Antibody replacements against a RusA family endodeoxyribonuclease

The surface this antibody Fv covers is a helical face with neighbouring loops and strands, where charged and polar side chains mix with nonpolar ones. It belongs to a RusA family crossover junction endodeoxyribonuclease from Eubacteriales, possibly a single domain of it. Every structure here is modelled, and every verdict on binding is a prediction drawn from the modelled interface, not a measurement.

Target sequence: MEAKFTIPGRAIPKARPRVTRAGYAYTPRTTQQFEQLVRIAYKNQCGNFEFPKGAPLLMNIEFCFEPPKSWPKQKREKAIQRKKYPTARPDLDNLWKAVADALNGIAYNDDSQIVAVTCRKVYGEKYRSNVQIATLNY

Starting antibody: VH: QVQLQQSGAELARPGASVKLSCKASGYTFTLYAMSWVKQRTGQGLEWIGENYIFKGKTYHNEKFRGKATLTADKSSSTAYVQLSSLTSEDSAVYFCARGGVKGALDYWGQGTLVTVSA VL: DVLMTQTPLSLPVSLGDQASISCRSSQSLEDSDGDTYLEWYLQKPGQSPKLLIYKVSNRASGVPDRFSGSGSGTDFTLKISRVEAEDLGVYYCFQSNLDTLTFGGGTKLEIK

Co-folded model of the target and the binder:
Amino acid sequence: MEAKFTIPGRAIPKARPRVTRAGYAYTPRTTQQFEQLVRIAYKNQCGNFEFPKGAPLLMNIEFCFEPPKSWPKQKREKAIQRKKYPTARPDLDNLWKAVADALNGIAYNDDSQIVAVTCRKVYGEKYRSNVQIATLNY
Amino acid sequence: QVQLQQSGAELARPGASVKLSCKASGYTFTLYAMSWVKQRTGQGLEWIGENYIFKGKTYHNEKFRGKATLTADKSSSTAYVQLSSLTSEDSAVYFCARGGVKGALDYWGQGTLVTVSA
Amino acid sequence: DVLMTQTPLSLPVSLGDQASISCRSSQSLEDSDGDTYLEWYLQKPGQSPKLLIYKVSNRASGVPDRFSGSGSGTDFTLKISRVEAEDLGVYYCFQSNLDTLTFGGGTKLEIK
Repeated sequence: MEAKFTIPGRAIPKARPRVTRAGYAYTPRTTQQFEQLVRIAYKNQCGNFEFPKGAPLLMNIEFCFEPPKSWPKQKREKAIQRKKYPTARPDLDNLWKAVADALNGIAYNDDSQIVAVTCRKVYGEKYRSNVQIATLNY
Repeated sequence: QVQLQQSGAELARPGASVKLSCKASGYTFTLYAMSWVKQRTGQGLEWIGENYIFKGKTYHNEKFRGKATLTADKSSSTAYVQLSSLTSEDSAVYFCARGGVKGALDYWGQGTLVTVSA
Repeated sequence: DVLMTQTPLSLPVSLGDQASISCRSSQSLEDSDGDTYLEWYLQKPGQSPKLLIYKVSNRASGVPDRFSGSGSGTDFTLKISRVEAEDLGVYYCFQSNLDTLTFGGGTKLEIK
């Protein structure tokens, strides 16, 4: 079983919850917006498909970033051709966590079902994230 | 078609509370935020806050913290704003508006008039 | 909070004229993703506001091409190339980038 979809726009990392002195956790607004975008993209491209509860899943994600606009045209073209890679923040672990958490109760019951993750940051012409989720067969 | 249908006009006394509703149809209710906007007669628009329905997370204009409480009922696709401790300053039209990606308000309800008078 | 300042407050025009409305924010509205989250709304008399322009320059569905938005950073402009009677009402800019979302004070477009 397999689901593939593309999330348009810039990927936003999962921020660690902040705890106020009153003890409540809060999530930044930008995290909510990105998670909502992930859910909309999944619904539009995969419909109501949901992996079986408890099924072991593989997740593969490619996070595409636009090269900085301040770079010379030749440098930006090299980056798009995969001859340069994004080495600045955000960190990959926070990026895939945002995607995985957003899909709880949508693509699968719980992201604990994900037993393997492969992800990378790359440059491309447009910000986007290419996502594949599949059942893991032995 | 996306449609937001708001509840009817409210007449209330100072110090009371009122709960306004916004029934959504034509889209998946839980995948979008719902904003509330205040407009006093002859005046501009004020953003009250928003509710990210799927997880129920709310964000407020600090001016309205404690005044406005945003809730939703997923099963009826209905968003609510409760206004507490009403004063004449709360007399206004209140709109619900759907928040698209990144907060643009792409569809609006017809507005609900709230009148607070002694 | 971000202060959104619109000028002019009132803009009397003749039908067929070009109209130009300015919006200035107290902070940059450019996000780290490279987009700028500035919207324009029209509220016709007795109606709810309607989205015209999102992300500075993108027309919402069904909005005529005589409407155009431009600007960057803190300075933004809405232009109407040839004003028609259905364009009358109050125009609001709106920023959706920061923690508190804020409207401008409004610009009333009215016939001379």

Numbering runs sequentially along each chain, not by an antibody scheme. Antibody residues are always marked heavy or light, and all others are the target's. Each trial modifies the incumbent, the best design up to that point.

Q: In trial 1, what do heavy A33L, heavy Y59H and light L98F do together?

A: They give a predicted loss. In the incumbent, the heavy Ala33 backbone hydrogen-bonds to Gln36, and light Leu98 grazes Arg29. Heavy Tyr59, in CDR-H2, lies against Arg29 and Gln32 and hydrogen-bonds to the Thr27 backbone. The variant cannot be placed reliably, so its contacts are unknown and no single replacement takes the blame.

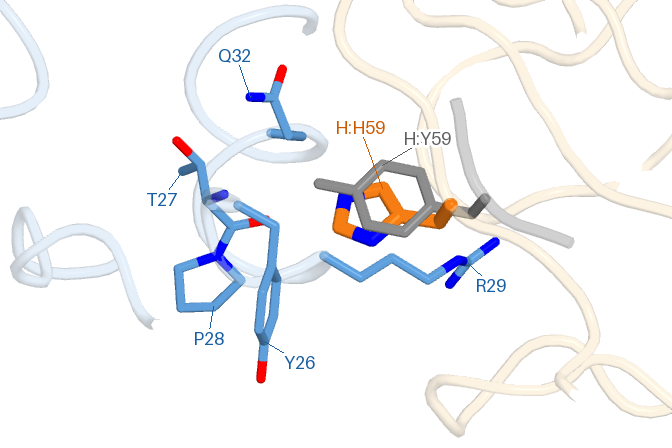
Heavy Y59H beside target Tyr26 to Arg29 and Gln32, with the old side chain gray, the new one orange and the target's residues blue. The close-ups each come from a single predicted structure, whose polar contacts are dashed; the text follows the consensus of the predictions, so the two can differ.

Q: Trial 2 makes light S96L in CDR-L3. How does it fare?

A: The predicted gain is large, and this becomes the incumbent. Light Ser96 has a backbone hydrogen bond to Arg29, whereas leucine only brushes that residue. The bond from light Ser32 to Arg10 and the contact of heavy Tyr52 with Gln36 also go, while the heavy Gly99 backbone gains a bond to Gln36. These contacts do not explain so large a gain.

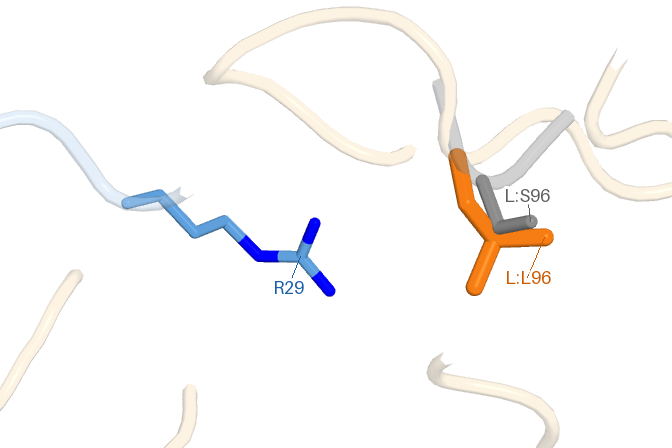
Light S96L beside target Arg29.

Q: Trial 3 combines heavy L31V, Y32L and Y59S. What follows?

A: The calculation strongly disfavors them. In CDR-H1, heavy Leu31 rests on Arg39 and Lys43, and heavy Tyr32 on Ile40, while heavy Tyr59 covers Thr27 to Arg29 and Gln32. No trustworthy complex emerges for the variant. All three side chains shrink, plausibly removing too much contact surface at once.

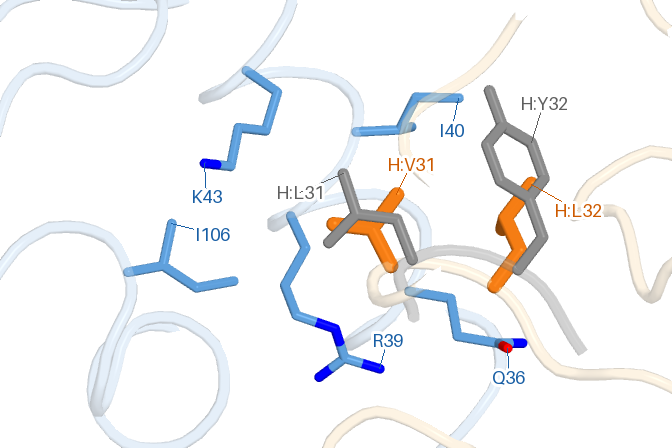
Heavy L31V and Y32L with target Gln36, Arg39, Ile40, Lys43 and Ile106.

Q: What comes of heavy A33S with light D33Y in trial 4?

A: The pair is favored by the calculation and carried forward. Heavy Ser33 keeps alanine's backbone bond to Gln36. In CDR-L1, light Tyr33 gives up aspartate's salt bridge to Arg10, but bonds to it through the backbone and lies against both Arg10 and Ile12. Light Asp35 takes over the salt bridge, light Asp99 bonds to the Arg29 backbone, and heavy Tyr52 regains Gln36, though heavy Gly100 loses a bond there. Adding nonpolar contact while retaining a charge pair may help, but neither replacement is isolated.

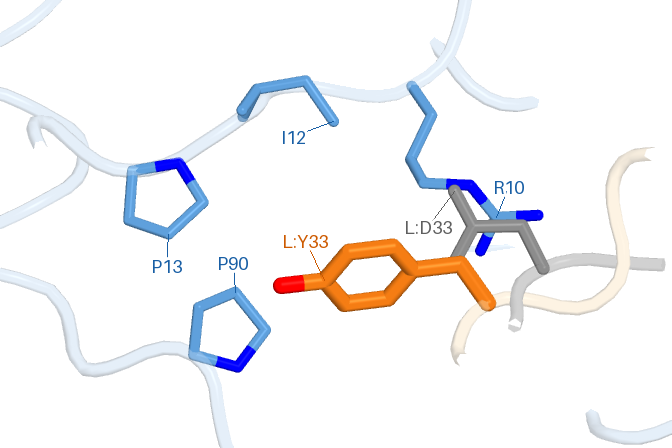
Light D33Y with target Arg10, Ile12, Pro13 and Pro90.

Q: Trial 5 introduces heavy Y32D, light Y33W and light D99E. What is the result?

A: A large predicted loss, with no dependable model of the complex. Aspartate puts a charge where heavy Tyr32 meets nonpolar Ile40, tryptophan enlarges the ring beside Arg10 and Ile12, and glutamate lengthens the side chain that bonds to the Arg29 backbone. Any of these could be responsible.

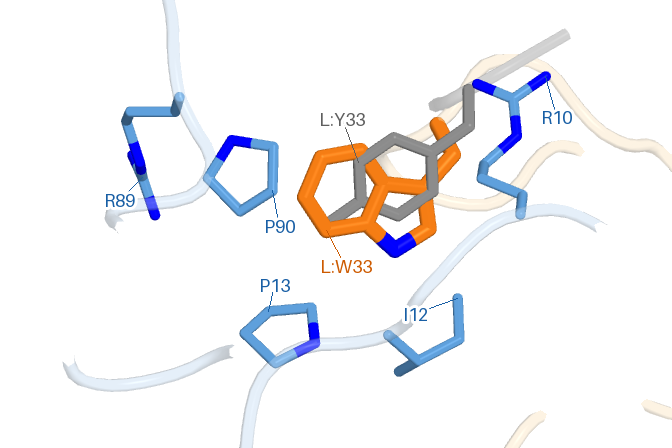
Light Y33W with target Arg10, Ile12, Pro13, Arg89 and Pro90.

Q: How do heavy Y52F, heavy K102F and light E30L perform in trial 6?

A: They bring a predicted gain and form the new incumbent. Heavy Phe52 keeps tyrosine's contacts with Arg29, Gln32, Gln33 and Gln36. In CDR-H3, heavy Lys102 has no stable partner, but phenylalanine settles against Pro8, Gly9 and Leu37, a nonpolar patch suited to a ring. Heavy Val101 lets go of Leu37, and light Tyr33 adds Pro13. Light position 30 makes no lasting contact either way. The new patch is a tempting explanation, though the credit belongs to the set.

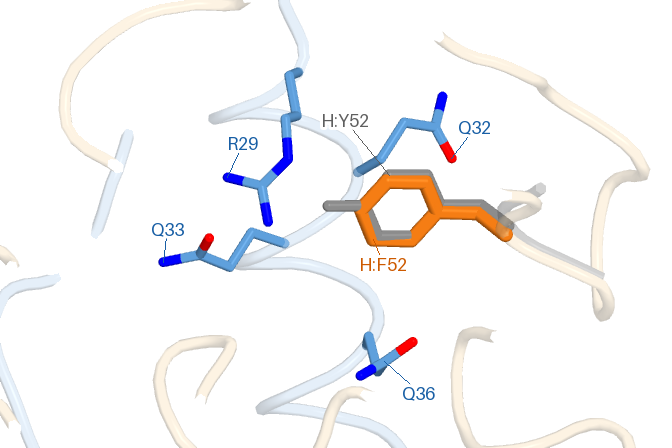
Heavy Y52F with target Arg29, Gln32, Gln33 and Gln36.

Q: Does light L101F, in trial 7, change the prediction?

A: Hardly, so the incumbent stays. Leucine and phenylalanine in this CDR-L3 position both lean on Arg29, while light Asp99 loses its bond to that residue's backbone. The larger ring appears tolerated but finds no new partner.

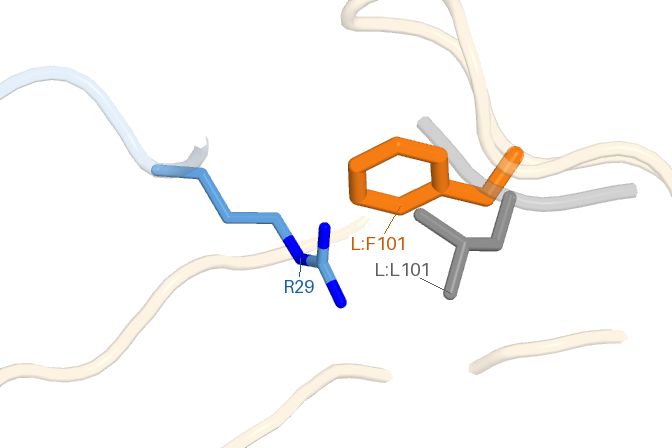
Light L101F beside target Arg29.

Q: Trial 8 makes heavy K57N in CDR-H2. Where does that leave the design?

A: Level with the incumbent in the calculation, and it is not kept. Asparagine preserves lysine's contact with Gln32 and adds a hydrogen bond, while heavy Tyr59 loses some contact with Thr27. A bond between two amides may earn little when water can satisfy both.

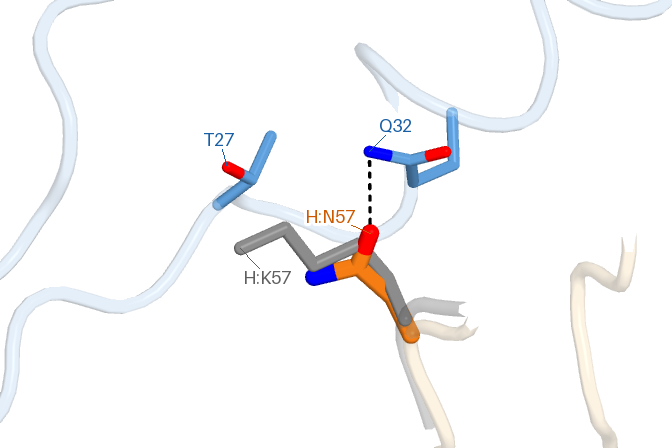
Heavy K57N with target Thr27 and Gln32.

Q: What happens when trial 9 adds a side chain with heavy G99H?

A: The prediction is essentially unchanged, and the incumbent remains. Glycine's backbone bond to Gln36 gives way to glancing histidine contacts with Arg29 and Gln36. Heavy Ser33 gains a bond to Gln36, while heavy Tyr59 eases off Thr27 and light Tyr33 off Arg10. These small exchanges may cancel.

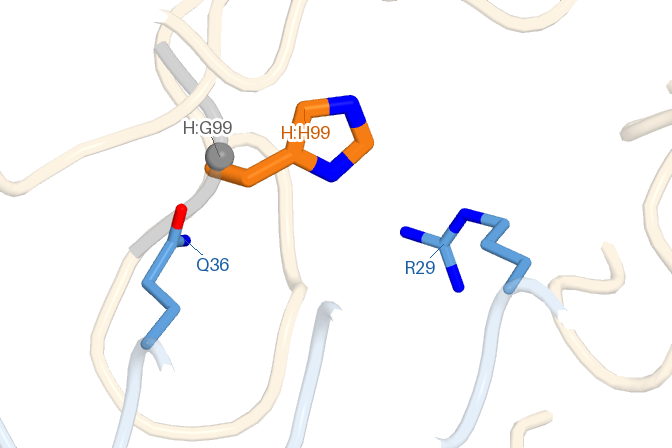
Heavy G99H with target Arg29 and Gln36.

Q: Trial 10 brings together heavy F102M, light Y37W and light D99L. How are they judged?

A: They are disfavored by the calculation. Heavy Met102 leaves the Pro8, Gly9 and Leu37 patch and only skims Gln33, as does light Trp37, whose predecessor has no steady partner. Light Leu99 touches Tyr26 but cannot make aspartate's hydrogen bonds to Tyr26 and the Arg29 backbone. Heavy Val101 picks up Ile40, and heavy Phe52 loses Gln36. Both the vacated patch and the missing bonds are possible causes.

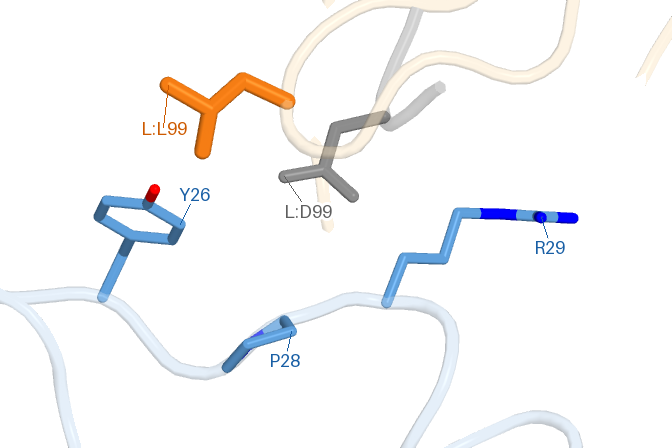
Light D99L with target Tyr26, Pro28 and Arg29.

Q: What is the effect of heavy S33N and Y59W in trial 11?

A: The outcome is a predicted loss. Heavy Asn33 retains the backbone bond to Gln36. Heavy Trp59 reaches only Pro28 and Arg29, surrendering tyrosine's contacts with Tyr26, Thr27 and Gln32 and its bond to the Thr27 backbone. Light Tyr33 also slips from Arg10, and light Asp99 loses its Arg29 bond. Tyrosine's shape and hydroxyl seem the closer match, although asparagine may contribute to the loss.

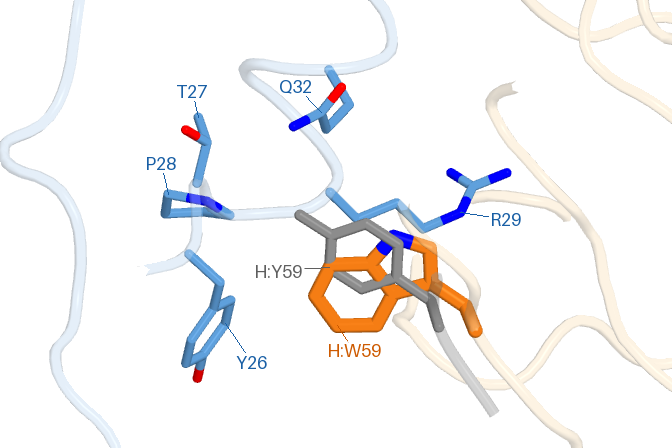
Heavy Y59W with target Tyr26 to Arg29 and Gln32.

Q: Trial 12 joins heavy F102M to light Y37F and L96E. What does the calculation say?

A: It calls a draw, leaving the incumbent in place. Heavy Met102 again abandons the nonpolar patch, and heavy Val101 again finds Ile40. Light position 37 has no steady contact with either ring. Light Glu96 turns leucine's faint touch on Arg29 into a salt bridge. That may offset the lost patch, or heavy Phe102 may matter less than its contacts suggest.

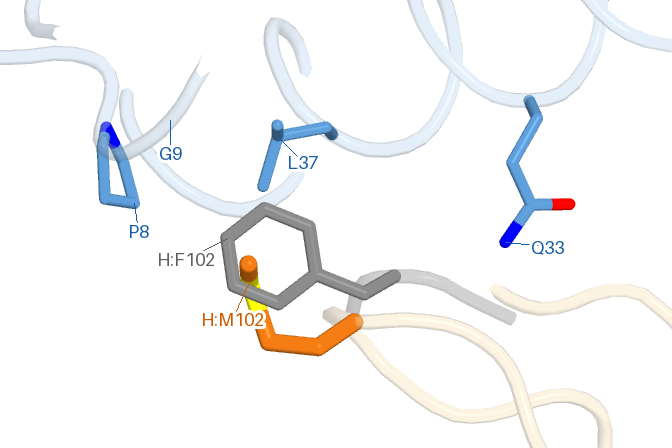
Heavy F102M with target Pro8, Gly9, Gln33 and Leu37.

Q: Trial 13 removes a hydroxyl with light Y33F. What happens?

A: No real change is predicted, and tyrosine stays. Phenylalanine keeps the backbone bond to Arg10 and the contacts with Ile12 and Pro13, though it no longer rests against Arg10. The hydroxyl therefore looks dispensable.

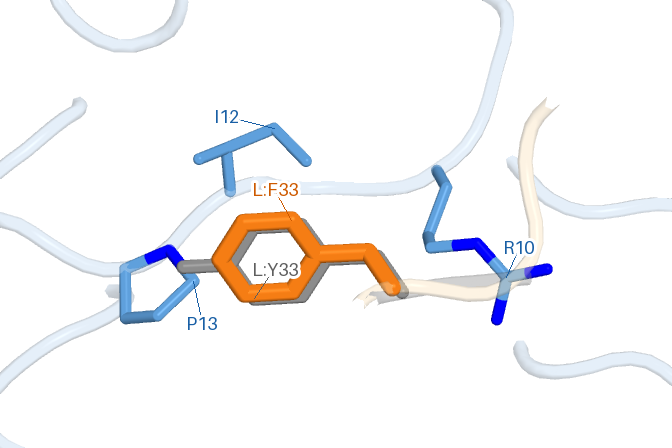
Light Y33F with target Arg10, Ile12 and Pro13.

Q: And if light Y33F accompanies heavy E50L, as in trial 14?

A: This time there is a predicted loss. Light Phe33 keeps all of tyrosine's contacts, but heavy Leu50 merely grazes Arg29, where glutamate forms a salt bridge. Light Leu96 gains a backbone bond to Arg29 as light Asp99 loses its bond there. Since light Y33F alone is neutral, heavy E50L is the likely cause, presumably because it deprives the arginine of a countercharge.

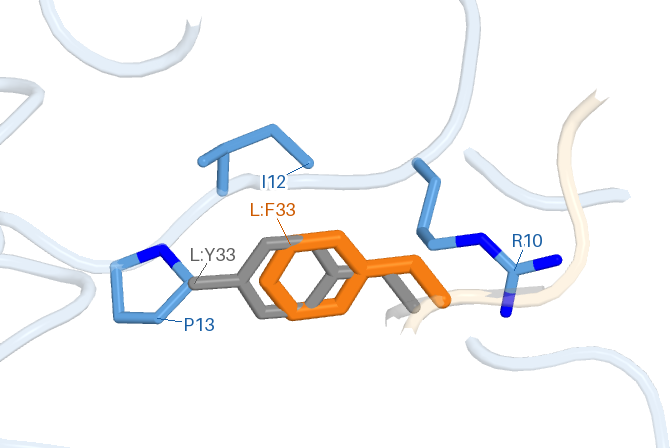
Light Y33F beside target Arg10, Ile12 and Pro13.

Q: Trial 15 makes heavy F52V, F54D and F102Y. How does this set compare?

A: It is strongly disfavored by the calculation. Heavy Val52 reduces a broad contact with the helix to a slight touch on Gln32. Heavy Asp54 trades packing against Arg39 and Ile106 for a salt bridge to Arg39, and heavy Tyr102 holds only Leu37. The antibody shifts, losing the heavy Ser33 bond to Gln36 and the heavy Lys55 salt bridge to Glu35. New contacts from heavy Leu31 and Val101, and relief of the repulsion between heavy Lys55 and Lys14, evidently fail to compensate for these combined losses.

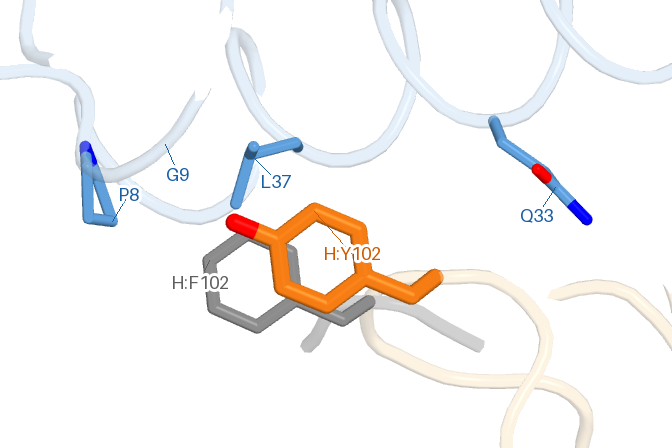
Heavy F102Y with target Pro8, Gly9, Gln33 and Leu37.

Q: What do heavy Y59N and light D35V yield in trial 16?

A: The calculation disfavors the pair. Heavy Asn59 retains just a faint contact with Arg29, losing tyrosine's broad coverage and its Thr27 bond. Light Val35 still touches Arg10 but cannot form aspartate's salt bridge. Heavy Glu50 and light Leu96 settle closer against Arg29, apparently to little avail. Either replacement could account for the loss.

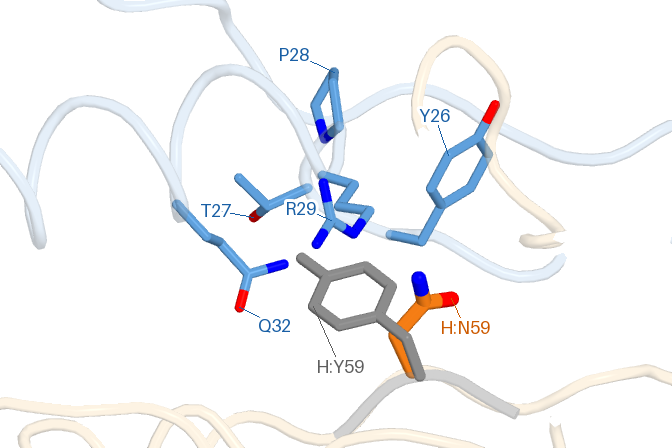
Heavy Y59N with target Tyr26 to Arg29 and Gln32.

Q: How does light L96Q fare in trial 17?

A: The prediction holds steady, and leucine stays. Glutamine hydrogen-bonds to Arg29, which leucine scarcely reaches, while light Asp99 loses its bond to the Arg29 backbone. Since a polar side chain does as well, the gain in trial 2 probably does not depend on leucine being nonpolar.

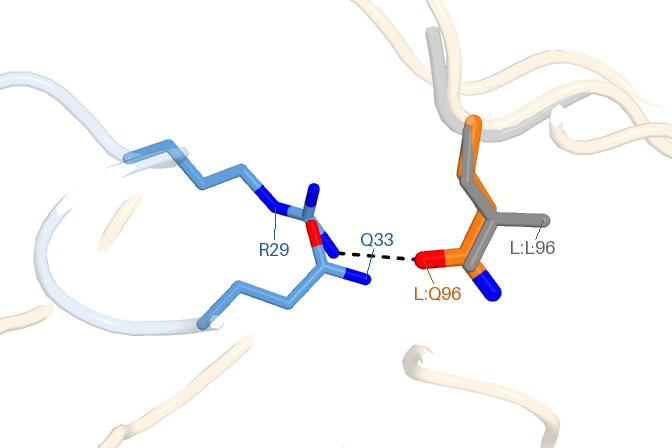
Light L96Q with target Arg29 and Gln33.

The overall best is the design from trial 6, carrying heavy A33S, Y52F and K102F and light E30L, D33Y and S96L. It shows a large predicted gain over the start, with a confidently modelled interface.

Final antibody: VH: QVQLQQSGAELARPGASVKLSCKASGYTFTLYSMSWVKQRTGQGLEWIGENFIFKGKTYHNEKFRGKATLTADKSSSTAYVQLSSLTSEDSAVYFCARGGVFGALDYWGQGTLVTVSA VL: DVLMTQTPLSLPVSLGDQASISCRSSQSLLDSYGDTYLEWYLQKPGQSPKLLIYKVSNRASGVPDRFSGSGSGTDFTLKISRVEAEDLGVYYCFQLNLDTLTFGGGTKLEIK

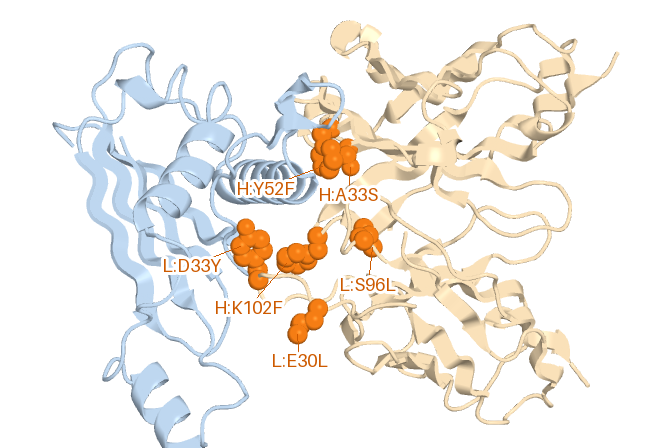
The whole final complex, target pale blue and antibody pale orange, with side chains that differ from the start as orange spheres.

The predictions favor surrounding Arg29 with an acid at heavy 50, a tyrosine at heavy 59 that also bonds to the Thr27 backbone, and an aspartate at light 99. Every variant altering these positions loses ground, though always with other replacements present. At light 96, leucine is favored over serine, and glutamine does about as well.

Along the helix, the favored design sets aromatic rings at heavy 32, 52 and 54 and leucine at heavy 31, while heavy 33, 99 and 100 reach Gln36 through their backbones. On the Arg10 loop, it pairs tyrosine or phenylalanine at light 33 with an acid at light 35. Phenylalanine at heavy 102 fits the patch around Leu37, though it may not be essential.

The calculations argue against shrinking several packing side chains together or making the acids nonpolar. They also give little reason to chase an extra hydrogen bond at heavy 57 or more bulk at heavy 99 or light 101.